Mutating a minibinder against a DUF3822 family protein

A phenylalanine in a helical stretch of the target is the most distinctive residue of this site, an aromatic ring followed in sequence by a leucine, a lysine and a tyrosine. The target is a DUF3822 family protein from Flavobacteriales, and the binder is a helical miniprotein of 72 residues.

Target sequence: MKLIQMGIGLKITQKINNSKDNINNNTLSIHINENWVVFCLFSQEKLIDIDKVVFLAKKTPTFLLKTIKKYIKSITETKAPKAVKLIYYDKSSTLVPSVLFDKKNSLNFLKYNTNIKINDLAANESILNNEVTNVFIPYVNINNYIFDKFKTFDFFHYSSLLIQLLSLEISDNFSEKFFLNLNDGFIDVLYFKNKKLEFYNTFDHSCNEDILYYLLFCLNQLNLNPDKTHVACSGNISLDSKIYELLYTYVRNVELLNFDEIEGVNSDIIKSNILFRNF

Starting binder sequence: MEYFLSEEEQEEEYRKLKSLQEAILEILKSEEDKKELREIIEEGLELIKKGFSPKAYILSQLRKFAEKIEKR

Predicted complex (target, then binder):
Amino acid sequence: MKLIQMGIGLKITQKINNSKDNINNNTLSIHINENWVVFCLFSQEKLIDIDKVVFLAKKTPTFLLKTIKKYIKSITETKAPKAVKLIYYDKSSTLVPSVLFDKKNSLNFLKYNTNIKINDLAANESILNNEVTNVFIPYVNINNYIFDKFKTFDFFHYSSLLIQLLSLEISDNFSEKFFLNLNDGFIDVLYFKNKKLEFYNTFDHSCNEDILYYLLFCLNQLNLNPDKTHVACSGNISLDSKIYELLYTYVRNVELLNFDEIEGVNSDIIKSNILFRNF
Amino acid sequence: MEYFLSEEEQEEEYRKLKSLQEAILEILKSEEDKKELREIIEEGLELIKKGFSPKAYILSQLRKFAEKIEKR
Repeated sequence: MKLIQMGIGLKITQKINNSKDNINNNTLSIHINENWVVFCLFSQEKLIDIDKVVFLAKKTPTFLLKTIKKYIKSITETKAPKAVKLIYYDKSSTLVPSVLFDKKNSLNFLKYNTNIKINDLAANESILNNEVTNVFIPYVNINNYIFDKFKTFDFFHYSSLLIQLLSLEISDNFSEKFFLNLNDGFIDVLYFKNKKLEFYNTFDHSCNEDILYYLLFCLNQLNLNPDKTHVACSGNISLDSKIYELLYTYVRNVELLNFDEIEGVNSDIIKSNILFRNF
Repeated sequence: MEYFLSEEEQEEEYRKLKSLQEAILEILKSEEDKKELREIIEEGLELIKKGFSPKAYILSQLRKFAEKIEKR
């Protein structure tokens, strides 16, 4: 682990297998949160570099752009990546059945959120075979910069990617599946029944006991028995973690999903996240 | 052990439900559908007043509501 103070935050860099195989085919994914930014550089489908900048306090989109500009400048002195993807990793999104969604009024689905400004534009994503639409606000300044620099790029809300990724973990033999995904400082709770998303919520936490509380709260709200329900966990959790020990004490059937296809990321250095992959 | 939304969280959830209500009302054609939507939202608002997150209830009820509309 290498900690470098860059005047805008703490940079954590982890070099992964086969550094710099072929820079011409690289894909860059930028995960954007008010408290951190993560840069994932892929050669074809392999993660070759991961850089995390952690902030001491929440940052504005202007400051986040400054961080992104600095990173982009540092890597484009040789050759630019072929593809750029922005992943907006905040909790401000709204899921709505697609039949109830109207593109003409996208911003109205987020109208009263405290972080929305007059010039913001809503984006939407159709997921789960167009049955659900996810509405969110990208940072226009960041989208514009990336467009100006690279001309084309993709951008997503993290929850759209998460929901679709986890939906693939539902066996044809199961009518229902419960997921707990652990991020850095918050969790996602998902419940699928008959291949349909029945529940999705996020919860901030400050300790492991908060995670257990929210898990048990959600099970109770869904009328699910913690002695019978299988809870599939992903993200920042492992068999030897304290959170796993805690969950296992109160929920009889806890399993860890296997997403080990992200080789080389050391969870002691950069907390594990299943979205640090090439989409 | 009981968990309640903080006052700040309650206010954020209230604003999200009002946004959702207004946006969906713009697309509904029948007064019966508008009335049903308002009832769903009102129940979610009552959950917020009690300190509970309405998200599970609202998503579930909106899915059922959407299915009724699609079948017509």

The phenylalanine is target F109. Nothing here is measured: the structures are predicted, and each effect reflects a computed assessment of the interface. Every design mutates the binder and is compared with the parent sequence, meaning the best one so far. The first parent is the starting binder, which has no reliably predicted position on the target.

Design 1. A66M lowers computed binding. The mutation replaces a methyl group in binder helix 3 with a long, flexible, nonpolar side chain. Neither version is placed reliably on the target, so no contact can explain the loss. A66 stays.

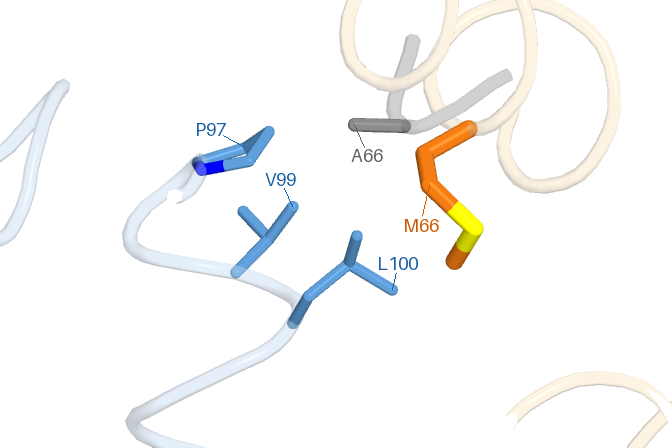
Binder mutation A66M with target P97, V99 and L100, showing the old side chain in gray, the new one in orange and target residues in blue. Only one of the repeated predictions is pictured each time, with dashes for its possible hydrogen bonds; a bond that most other predictions lack is treated as absent in the text.

Design 2. With Y3M, computed binding is essentially unchanged. The binder's N-terminal loop gives up an aromatic ring and a hydroxyl for a thioether. The binding mode is uncertain before and after, so the tie says little about what tyrosine could do in a defined interface. The parent sequence keeps Y3.

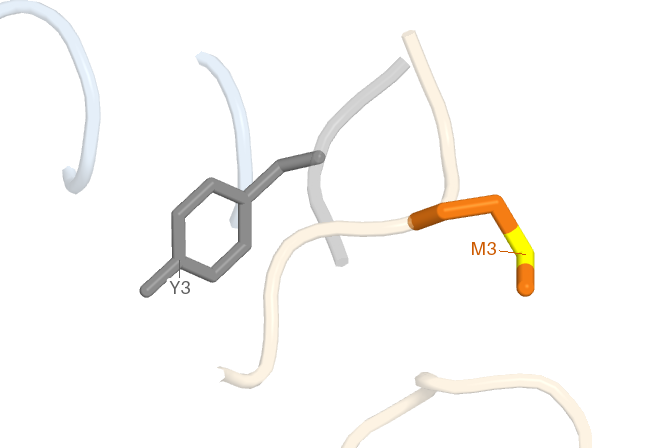
Binder mutation Y3M, with the old binder overlaid on the new pose and no target residue near enough to draw.

Design 3. A23I sends computed binding down. Isoleucine adds a branched hydrophobic group to binder helix 1 and generally favors a helix less than alanine does. Without a trustworthy arrangement of either complex, the cause remains open, and the mutation is dropped.

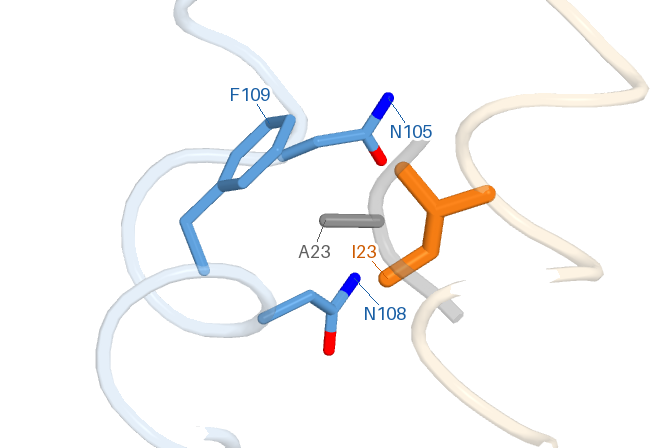
Binder mutation A23I beside target N105, N108 and F109.

Design 4. E2K leaves computed binding about where it was. Reversing this charge in the binder's N-terminal loop does not settle how the two proteins meet, and there are no dependable contacts to compare. E2 is retained.

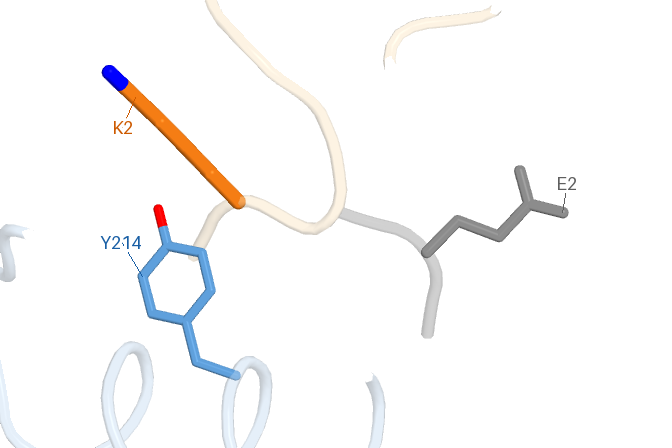
Binder mutation E2K with target Y214, the old binder superimposed on the new pose.

Design 5. Computed binding holds steady with R15L. A long, positively charged side chain in binder helix 1 becomes a shorter hydrophobic one, and both are comfortable in helices. The binder's placement stays unresolved, and the parent sequence does not change.

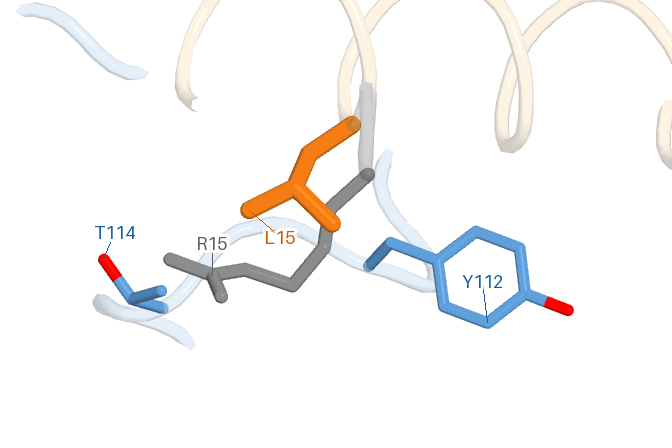
Binder mutation R15L with target Y112 and T114.

Design 6. A66L takes computed binding down. Leucine, like methionine in design 1, enlarges this helix 3 position, and the two losses suggest that it prefers a small residue. That is an inference from the substitutions alone, since the docking is still uncertain. Alanine remains.

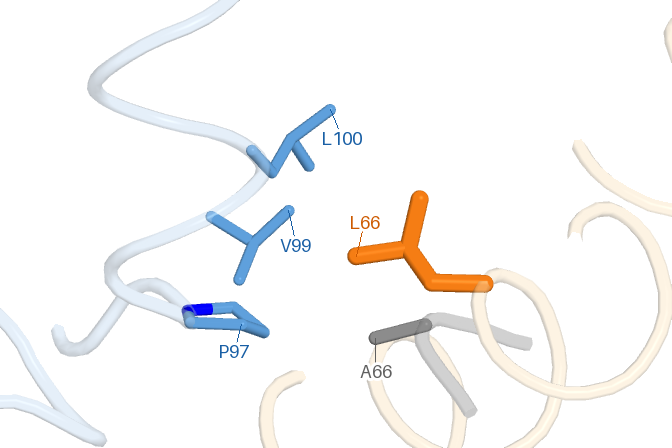
Binder mutation A66L near target P97, V99 and L100.

Design 7. On introducing I24W, computed binding falls. A broad indole ring replaces an aliphatic side chain in binder helix 1. It may be hard to accommodate, but neither prediction is firm enough to show whether the difficulty lies within the binder or against the target. I24 is kept.

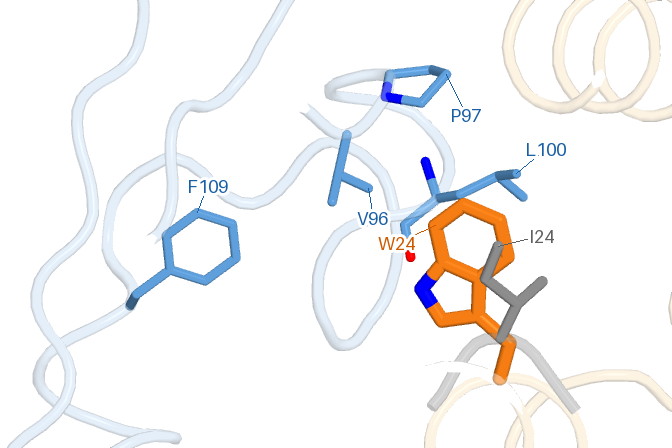
Binder mutation I24W with target V96, P97, L100 and F109.

Design 8. E70K raises computed binding sharply. The parent has no well-defined placement, whereas this design does, with K70 in binder helix 3 resting against target V99. The methylene groups of lysine can cover a valine while the charged tip stays in water. Removing a negative charge may also help, perhaps by suiting the C-terminal end of the helix. No salt bridge is seen for K70, and the valine contact alone hardly explains so large a gain. This design becomes the parent sequence.

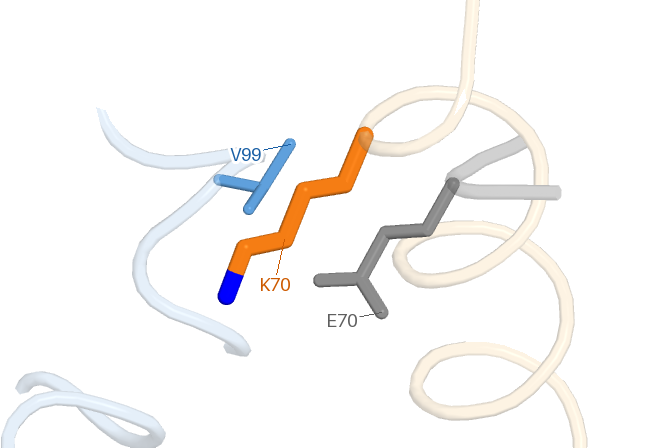
Binder mutation E70K next to target V99.

Design 9. F4Y, made on the E70K parent, has no appreciable effect on computed binding. F4 in the binder's N-terminal loop only grazes target Y213 and F217, and Y4 does the same. Such a marginal contact probably gives the added hydroxyl little to gain or disturb. The mutation is not carried forward.

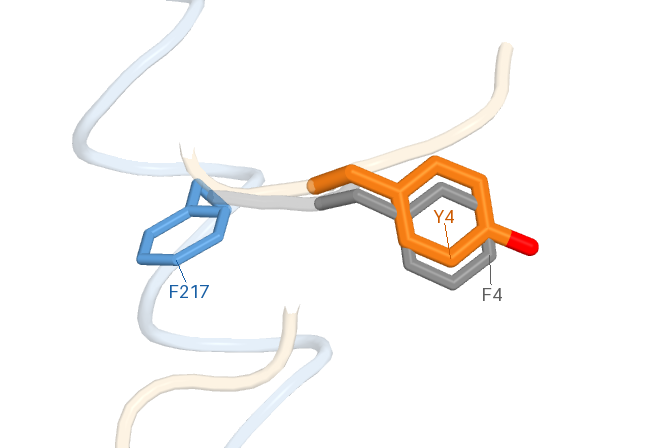
Binder mutation F4Y with target F217.

Design 10. Computed binding drops steeply with F65W. Both rings lie against target L100 from binder helix 3, but contacts shift elsewhere. Binder S19 gains contact with target L110, binder L20 with target F109, and binder A56 with target F199. Meanwhile, target Q221 loses its hydrogen bond with the backbone of binder Y3 and its packing with binder S53, and binder A66 parts from target P97. The larger ring plausibly shifts how the binder sits, so that the new contacts fail to repay the lost ones. The parent sequence keeps F65.

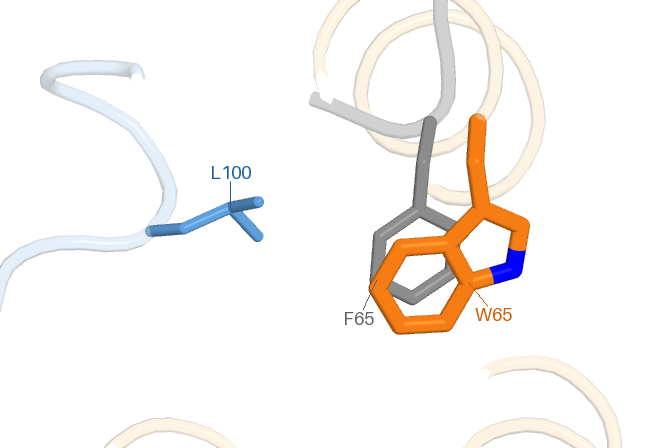
Binder mutation F65W beside target L100.

Design 11. E22D leaves computed binding roughly level. E22 in binder helix 1 forms a salt bridge with target K111, and it both hydrogen bonds to and leans on target Y112. The shorter D22 preserves the salt bridge and the hydrogen bond, while its packing moves to K111. Binder L20 also picks up contact with target F109. The shared carboxylate appears to matter more than side-chain length, although no uncharged residue is tested. E22 stays.

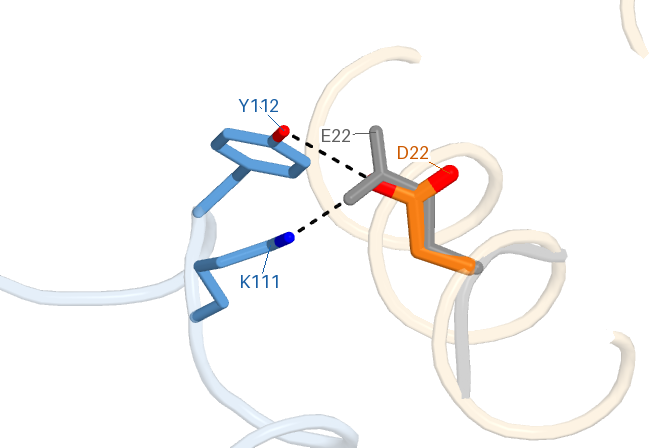
Binder mutation E22D with target K111 and Y112.

Design 12. A23I, now tried alongside K70, drives computed binding far down. In the parent, A23 of binder helix 1 nestles against target N108 and F109. With isoleucine, the binder can no longer be placed with any certainty. A likely reading is that the helix approaches the target too closely here for a branched side chain, which is also compatible with the loss in design 3. The mutation is again discarded.

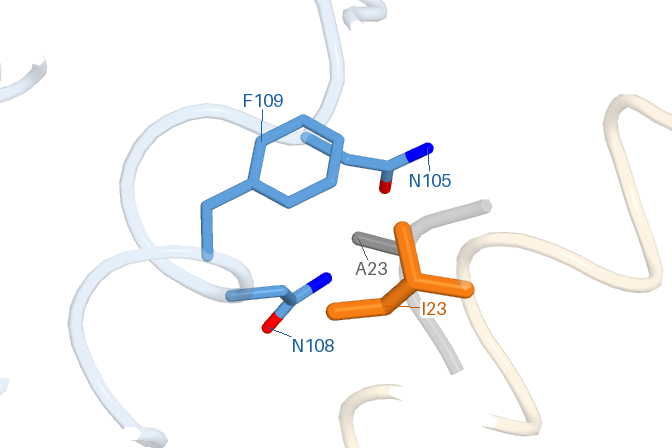
Binder mutation A23I in the E70K background, with target N105, N108 and F109.

Design 13. Y14F produces a large fall in computed binding. Neither residue at this helix 1 position touches the target consistently, so direct contacts do not explain the result. Elsewhere, the backbone of binder Y3 loses its hydrogen bond to target Q221, and target N113 loses both its packing with binder K16 and its hydrogen bond with binder S19. That serine instead bonds to the backbone of target K111. The tyrosine hydroxyl may help maintain the binder's own shape, though this is conjecture. Y14 is retained.

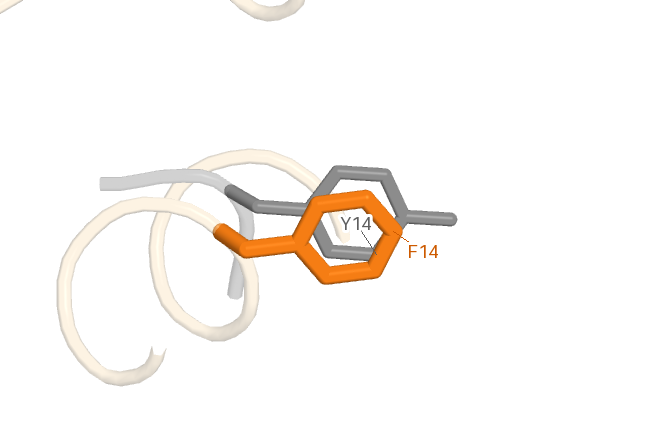
Binder mutation Y14F, with no target residue close enough to be shown.

Design 14. With K16W, computed binding goes up. K16 in binder helix 1 lies against target N113, while W16 only brushes target T94 and N113. Its neighbors change too: binder R15 now meets target N113, binder S19 meets target F109, and binder L20 trades target V96 for T94. Since the indole itself makes so little contact, the gain may come from a reseating of helix 1 along this surface. K16W is carried forward.

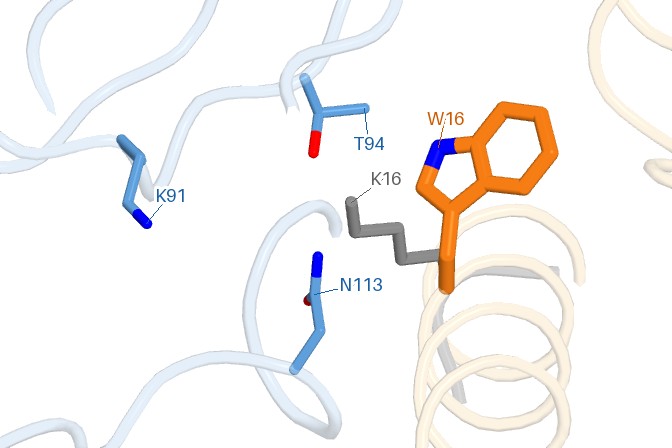
Binder mutation K16W with target K91, T94 and N113.

The best design overall is K16W/E70K. Its computed binding is far above that of the starting binder, and its interface is predicted with confidence.

Final binder sequence: MEYFLSEEEQEEEYRWLKSLQEAILEILKSEEDKKELREIIEEGLELIKKGFSPKAYILSQLRKFAEKIKKR

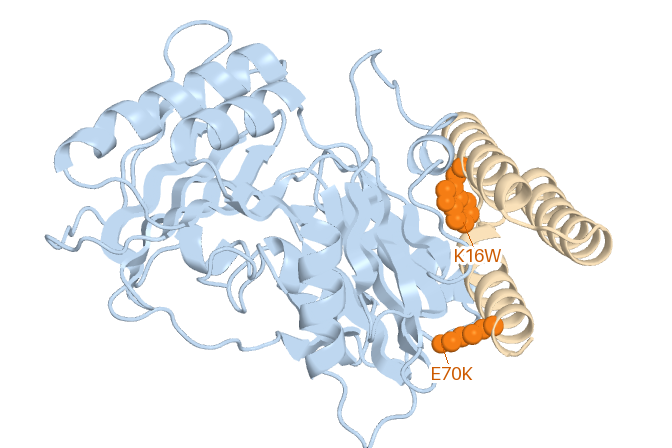
The whole final complex, with the target in pale blue, the binder in pale orange and the mutated side chains W16 and K70 as orange spheres.

The predictions favor a binder that covers the target's nonpolar patch at P97, V99, L100 and F109 with two helices. From binder helix 1, S19, L20, A23 and I24 gather around target F109, while I24 and I27 reach target L100. From binder helix 3, L62, F65 and A66 also meet target L100, and I69 and K70 cover target V99. In a second area, binder Y3 and L5 lie against target F217, and binder Y3 and S53 make backbone hydrogen bonds to target Q221. Salt bridges join binder E22 to target K111 and binder R63 to target E198. Many of these positions are never mutated, so their roles rest on the modelled structure alone.

Among the residues tested in the binder, the predictions prefer lysine to glutamate at 70 and tryptophan to lysine at 16. They accept either acidic side chain at 22, and either phenylalanine or tyrosine at 4. The neutral results at 2, 3 and 15 come before the binder has a defined placement, so they do not show that those positions are free to vary. The main thing to avoid is extra bulk facing the nonpolar patch: computed binding favors alanine at 23 and phenylalanine at 65 and, on the weaker evidence of uncertain complexes, isoleucine at 24 and alanine at 66. It also favors keeping tyrosine at 14, even though that side chain has no steady contact with the target.